The starting design was a 63-residue helical minibinder that laid its second and third helices against a pyridoxamine 5'-phosphate oxidase family protein from Propionibacteriales. Nothing here was made or tested; all structures and binding effects are predictions.

Target: MARYGHLSELDVEECRHLLRGRTVGRVGWTSSSGPQILPVTYTLAGDAIVFRVRPGSRLGELAEATEVSFQVDDLDDETRTGWSVLVTGRSGPWTGAVGEEPQPWAPGERPLVIGIEPDVITGRSVAAD

Starting binder: MREYSREELERILEELLNSPYGPFIKALMETLKGMSDEEIDELLDEYGFDSPEFRQAVKEALS

Structure prediction before any mutation:
Amino acid sequence: MARYGHLSELDVEECRHLLRGRTVGRVGWTSSSGPQILPVTYTLAGDAIVFRVRPGSRLGELAEATEVSFQVDDLDDETRTGWSVLVTGRSGPWTGAVGEEPQPWAPGERPLVIGIEPDVITGRSVAAD
Amino acid sequence: MREYSREELERILEELLNSPYGPFIKALMETLKGMSDEEIDELLDEYGFDSPEFRQAVKEALS
Repeated sequence: MARYGHLSELDVEECRHLLRGRTVGRVGWTSSSGPQILPVTYTLAGDAIVFRVRPGSRLGELAEATEVSFQVDDLDDETRTGWSVLVTGRSGPWTGAVGEEPQPWAPGERPLVIGIEPDVITGRSVAAD
Repeated sequence: MREYSREELERILEELLNSPYGPFIKALMETLKGMSDEEIDELLDEYGFDSPEFRQAVKEALS
């Protein structure tokens, strides 16, 4: 028999805490060529989600104001526990201060900075009983 | 341009997965799974991954 965990809805401050503890998320949006979901390395600037992209890339489309989803999780298949945070909001160019950033993983420059302003933040977690 | 053995390519990828960039590389490989070699090259271009050994390692791991 499978063991069932305890599912909880996370409040907004718990969600923000979890977002601060991670560096990789996935951004989703509707592109002219269909729906897109792509990973980004991000940081937070206040409540905004901030990441760097190449101007000519698919992710570069987000410099135009776009409705987006942004998702971060940490799931453990073996224990069947973890959490997921979903942010819905609007993208655009980011001109504000950017805090501490992860080191670049490739030599190419990514001068275009995208910010997502959150509209709704929701989250769920599963813990063992 | 040097051709890499399967074992060399596995080491390259393992080193990156164990680096501070590991979480991003894992997410990227999950995104690339099921794509053709052409689609992989196109997306890696967009992220700025120009390393031939990295591209070979990714394609071998996903094949």

The binder's Phe24, Ala27, Thr31 and Tyr47 gathered around Pro39, on a strand of the target. Its Tyr21, Phe24 and Phe49 leaned on the target's Trp105 loop, while Glu30 and Glu46 formed salt bridges with the target's Arg26 and Arg58, respectively.

The first design was Phe24Leu + Gln56Glu. Phe24, on helix 2, had rested on the target's Pro39, Val40 and Trp105, while Gln56, on helix 4, had no lasting contact. The model left binding about as it was, and the start was retained. Leucine kept Pro39 and Val40 but lost Trp105, suggesting that the ring's extra reach was dispensable.

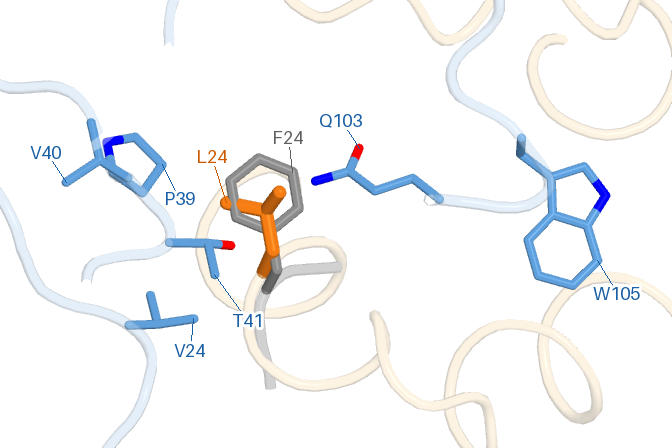
Phe24Leu near the target's Pro39, Val40 and Trp105, with the old side chain gray, the new one orange and target residues blue. Here and below, any dashes link polar atoms that lie close in one sampled model; the description keeps to bonds found in a majority of the models.

Ala27Val + Tyr47Leu changed two neighbors of the target's Pro39. Tyr47, on helix 3, also hydrogen-bonded to that proline's backbone and touched the target's Leu59. The predicted verdict was severe impairment, with no trustworthy placement on the target. Leucine lacks tyrosine's hydroxyl and branched valine may crowd the alanine's space, so either could have been responsible.

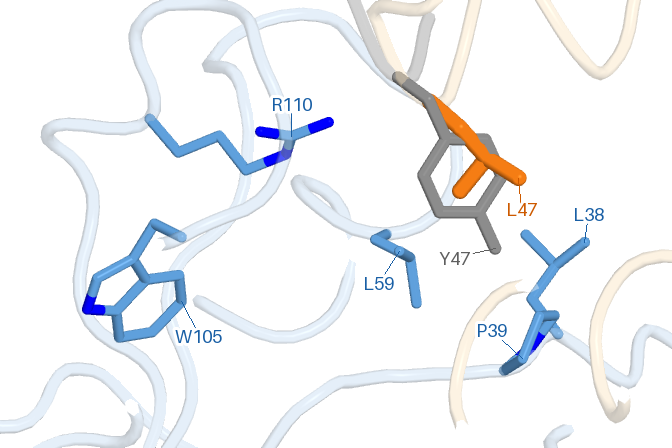
Tyr47Leu beside the target's Leu38, Pro39 and Leu59.

Leu16Tyr + Glu46Asp paired a helix 1 position off the interface with the glutamate that met the target's Ser57 and Arg58. Predicted binding improved, and this became the best design so far. Aspartate kept the salt bridge and the hydrogen bond to Arg58's backbone, and Tyr16 made no steady contact. The binder's Asp50 gained a salt bridge to the target's Arg54, but so had the neutral first design, leaving the gain unexplained.

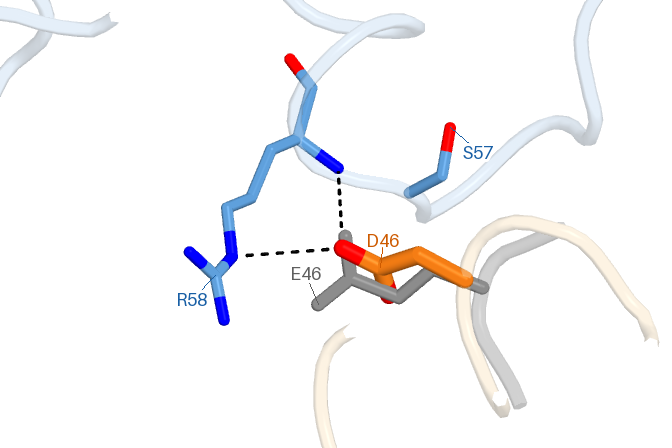
Glu46Asp beside the target's Ser57 and Arg58.

Phe24Tyr + Phe49Lys altered two rings touching the target's Trp105, one on helix 2 and one in a loop. The resulting binder was predicted to grip far less firmly than the best design so far and could not be placed reliably. Both changes added polarity to a hydrophobic contact, which may have been costly.

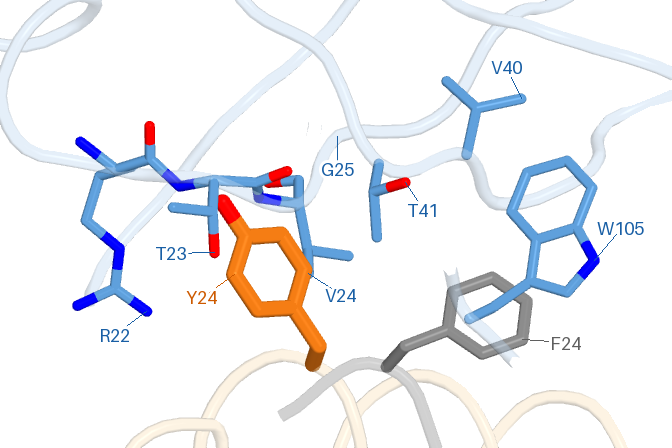
Phe24Tyr, overlaid on the earlier design's pose, near the target's Val24, Val40 and Trp105.

Phe24Val + Ala27Glu again changed two residues lying against the target's Pro39. The model had the interface weakening. The new valine still reached the target's Pro39 and Val40, and Glu27 paired with the target's Arg26, but the binder's Glu30 lost its own bridge to that arginine. One salt bridge had apparently just replaced another, while valine offered less hydrophobic surface.

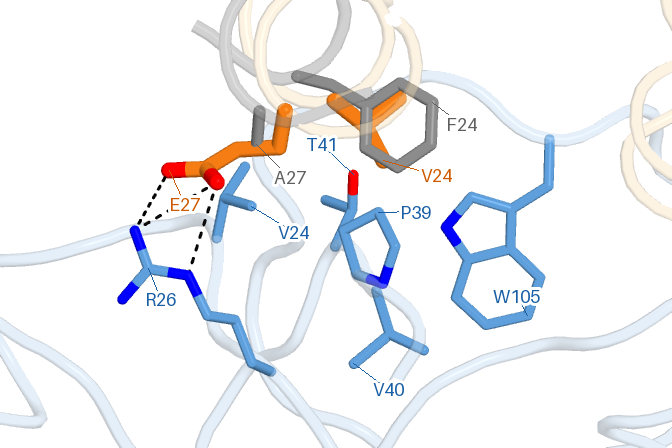
Phe24Val and Ala27Glu near the target's Arg26, Pro39 and Val40.

In Tyr21Arg + Thr31Phe, both on helix 2, the tyrosine had lain on the target's Pro104 and Trp105 and the threonine on Pro39. The computed verdict was impairment. Arg21 only grazed the target's Gln103, while Phe31 spread across Arg26 and Ile37 through Pro39. The binder's Glu30 and Asp46 both lost their salt bridges, so the bulky ring may have shifted its seating.

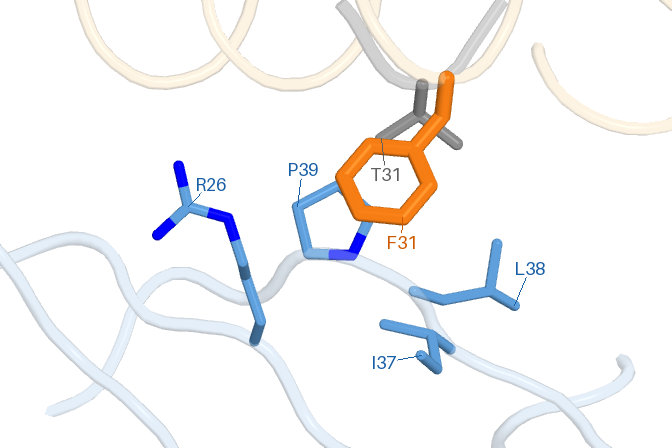
Thr31Phe beside the target's Arg26, Ile37, Leu38 and Pro39.

Tyr21Gln + Phe24Leu replaced both helix 2 rings that touched the target's Trp105. Predicted binding strengthened, making this the best design so far. Gln21 had no steady partner, Leu24 held the target's Pro39 and Val40, and the binder's Leu28 settled onto Pro39 as Thr31 and Glu30 loosened their contacts. Perhaps the helix sat better without the rings, though Phe24Leu had brought no gain in its earlier pairing.

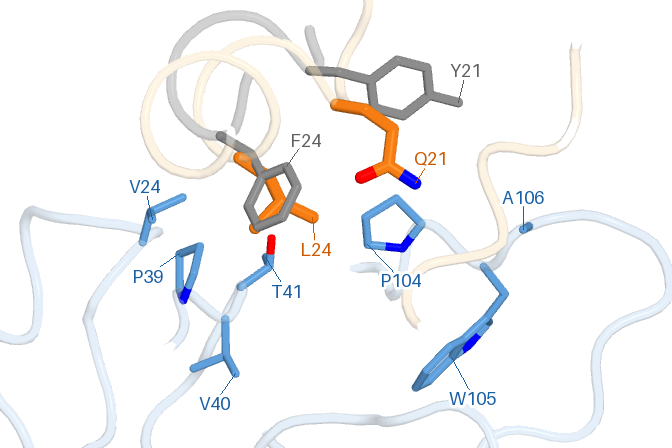
Phe24Leu and Tyr21Gln near the target's Pro39, Val40 and Trp105.

Pro23His + Ala27Arg changed a helix 2 proline that brushed the target's Thr23 and Val24, and the alanine against Pro39. This binder was expected to hold far less firmly, and no dependable pose emerged. Arginine would bring bulk and positive charge near the target's Arg26, although losing the proline could also have disturbed the helix.

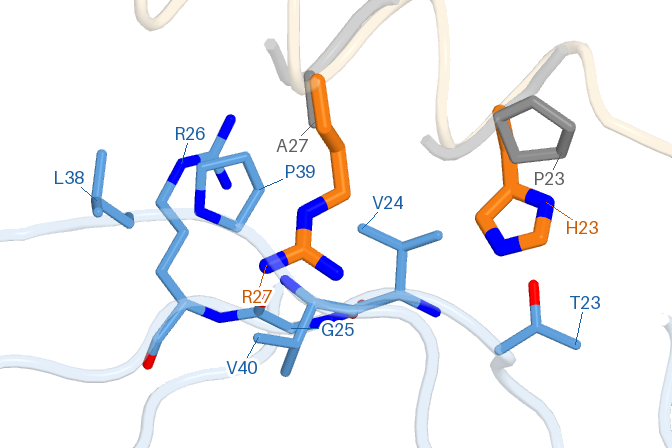
Ala27Arg and Pro23His, overlaid on the earlier design's pose, near the target's Thr23, Val24, Arg26 and Pro39.

Leu28Ile + Glu30Arg took the leucine now on the target's Pro39 and the glutamate at the edge of Arg26. In the model, the interface weakened sharply. Ile28 hardly reached the proline, and Arg30 put a positive charge beside Arg26. Poorer packing and repulsion probably both contributed.

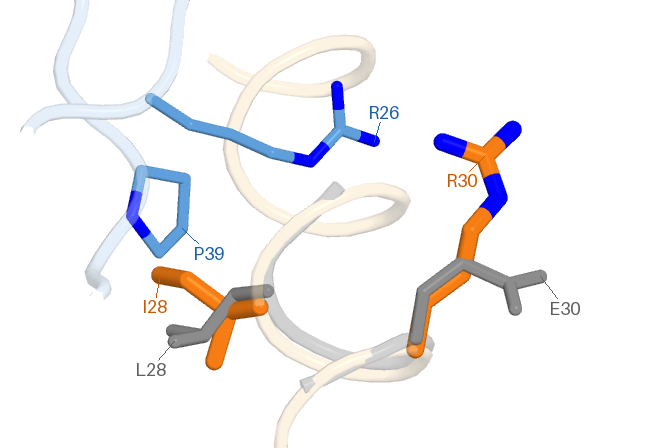
Leu28Ile and Glu30Arg beside the target's Arg26 and Pro39.

Leu28Phe + Glu42Asp + Leu43Asn + Asp45Lys combined that leucine with three helix 3 positions. Glu42 had bridged to the target's Arg58, Leu43 had covered Leu38, and Asp45 had bonded to Arg54 through its own backbone. The prediction was heavy impairment. Lys45 kept the backbone bond and Asn43 hydrogen-bonded to Arg58, but Asp42 lost the bridge. Phe28 touched Leu38 and Pro39 while the binder's Tyr47 lost its packing on the proline, so the new ring may have displaced it.

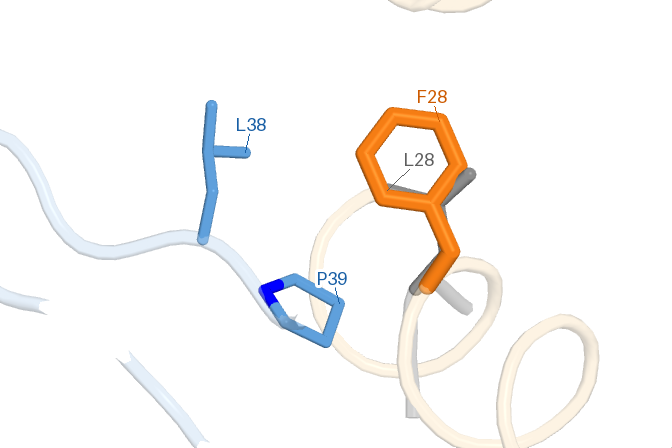
Leu28Phe beside the target's Leu38 and Pro39.

Leu28Gln + Asp50Glu altered the leucine on the target's Pro39 and the loop aspartate paired with Arg54. Predicted binding fell steeply, and the pose became uncertain. Glutamate preserved the charge, so a polar amide against the proline is the likelier cause, though neither change was tried alone.

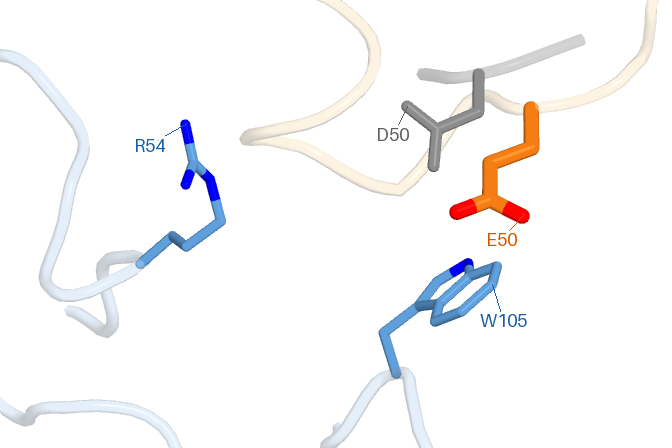
Asp50Glu near the target's Arg54 and Trp105.

Next came Glu30Arg + Thr31Glu + Leu43Arg + Asp45Ser. The first two residues had skimmed the target's Arg26 and Pro39 strand, respectively; Leu43 had lain on Leu38, and Asp45's backbone had bonded to Arg54. The computed grip was much weaker than in the best design so far. Glu31 bridged to Arg26 and Ser45 kept the backbone bond, but Arg30 and Arg43 sat near the target's Arg26 and Arg58, where repulsion plausibly outweighed the new bridge.

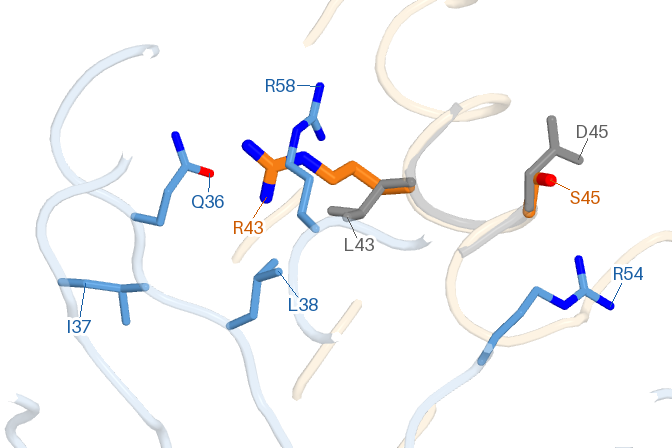
Leu43Arg and Asp45Ser near the target's Leu38, Arg54 and Arg58.

Leu28Gly + Glu42Met removed the side chain on the target's Pro39 and an acid paired with Arg58. The model made the interface much weaker. Both new residues only brushed those partners. Glycine gives up hydrophobic packing and tends to destabilize helices, which could account for much of the loss.

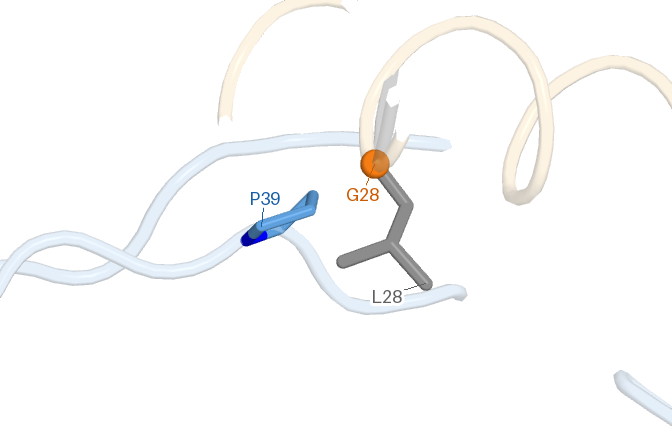
Leu28Gly beside the target's Pro39.

Leu28Asp + Glu30Tyr + Thr31Val + Asp46Glu changed the leucine on the target's Pro39, two glancing contacts on helix 2, and the aspartate holding Arg58. The predicted verdict was severe impairment, without a credible pose. Glutamate had already served at position 46 in the start, so suspicion falls more on placing a charge against the proline.

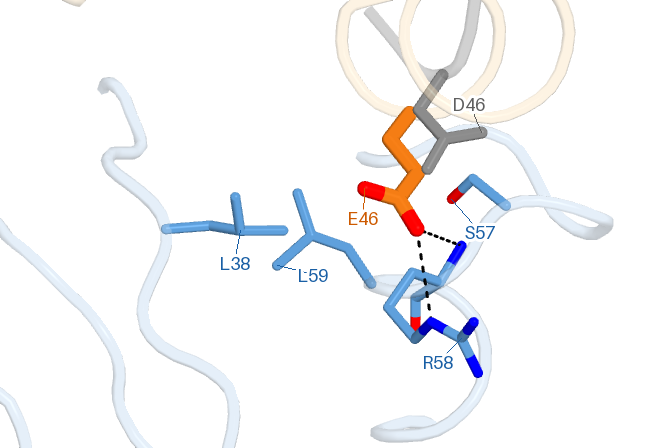
Asp46Glu near the target's Ser57, Arg58 and Leu59.

Leu24Phe + Thr31Ile enlarged the leucine on the target's Pro39 and Val40 and the threonine skimming the same strand. Predicted binding weakened greatly. Phe24 regained the target's Val24 and Trp105, and Ile31 met Leu38 and Pro39, yet the binder's Ala27 lost the proline. Together the larger side chains may have propped the helix away.

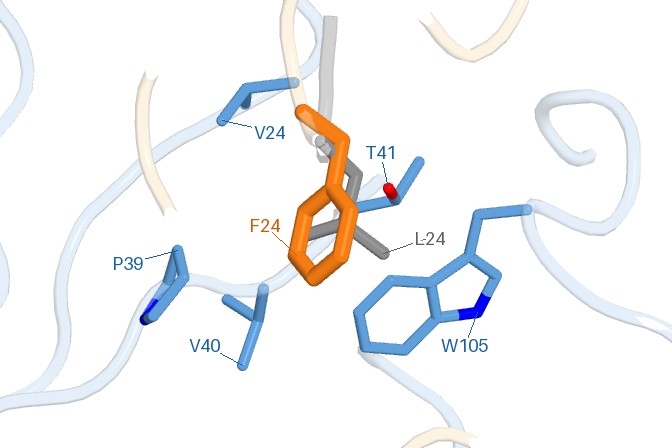
Leu24Phe near the target's Val24, Pro39, Val40 and Trp105.

Leu24Ala + Ala27Tyr + Thr31Met + Asp45Trp changed three residues facing the target's Pro39 strand and the one whose backbone bonded to Arg54. The binder was predicted to grip far more weakly, with no convincing placement. Shrinking position 24 while enlarging 27 probably spoiled the fit, though the four changes cannot be separated.

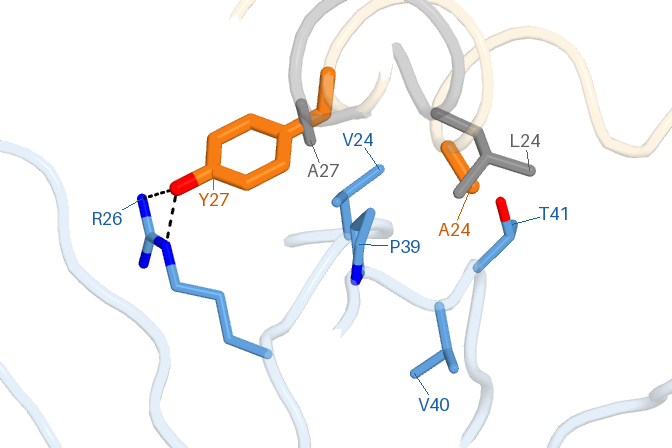
Leu24Ala and Ala27Tyr near the target's Arg26, Pro39 and Val40.

In Met1Ser + Glu42Ala + Asp46Glu + Arg55Gln, both acids had bridged to the target's Arg58, while the binder's Met1 and Arg55 had no lasting contacts. The model strengthened the interface, and these changes were kept. Glu46 preserved the aspartate's interactions with Ser57 and Arg58, and the other new residues had no steady partners. One acid apparently sufficed for Arg58, but the contacts do not explain the gain.

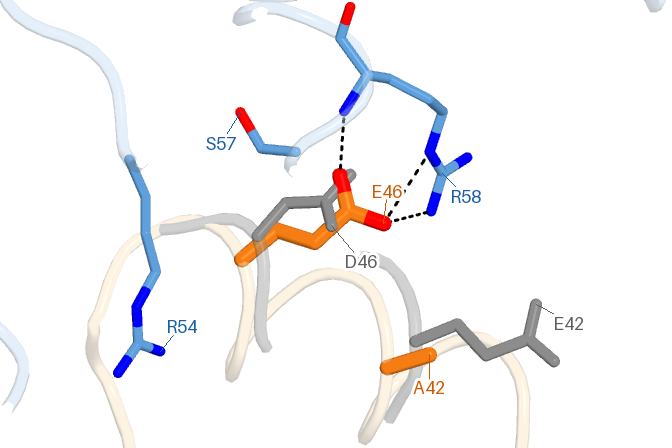
Asp46Glu and Glu42Ala near the target's Arg54, Ser57 and Arg58.

That design was the best overall, with a confidently modelled interface and predicted binding far better than the start's. It carried Met1Ser + Leu16Tyr + Tyr21Gln + Phe24Leu + Glu42Ala + Arg55Gln, with position 46 back at glutamate.

Final binder: SREYSREELERILEEYLNSPQGPLIKALMETLKGMSDEEIDALLDEYGFDSPEFQQAVKEALS

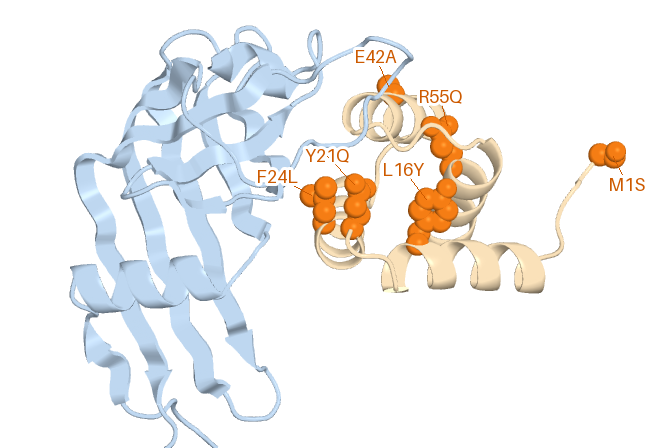
The final complex, with the target pale blue, the binder pale orange and side chains that differ from the start as orange spheres.

The predictions favor a close hydrophobic fit around the target's Pro39: leucine at binder positions 24 and 28, a small alanine at 27, and Tyr47 to pack there and hydrogen-bond to the target's backbone. Leu43 covers the neighboring Leu38. They also favor either acid at binder position 46 for the target's Arg58, Asp50 for Arg54, and a backbone bond from position 45 to Arg54. Rings at binder positions 21 and 24 and a second acid at 42 appeared dispensable.

Since changes always came in groups, the cautions are inferences. The predictions argue against positive charges near the target's Arg26 and Arg58, extra bulk at binder positions 27 and 31, and replacing Leu28, particularly with something polar or tiny. Added contacts were of little use when the fit around Pro39 suffered.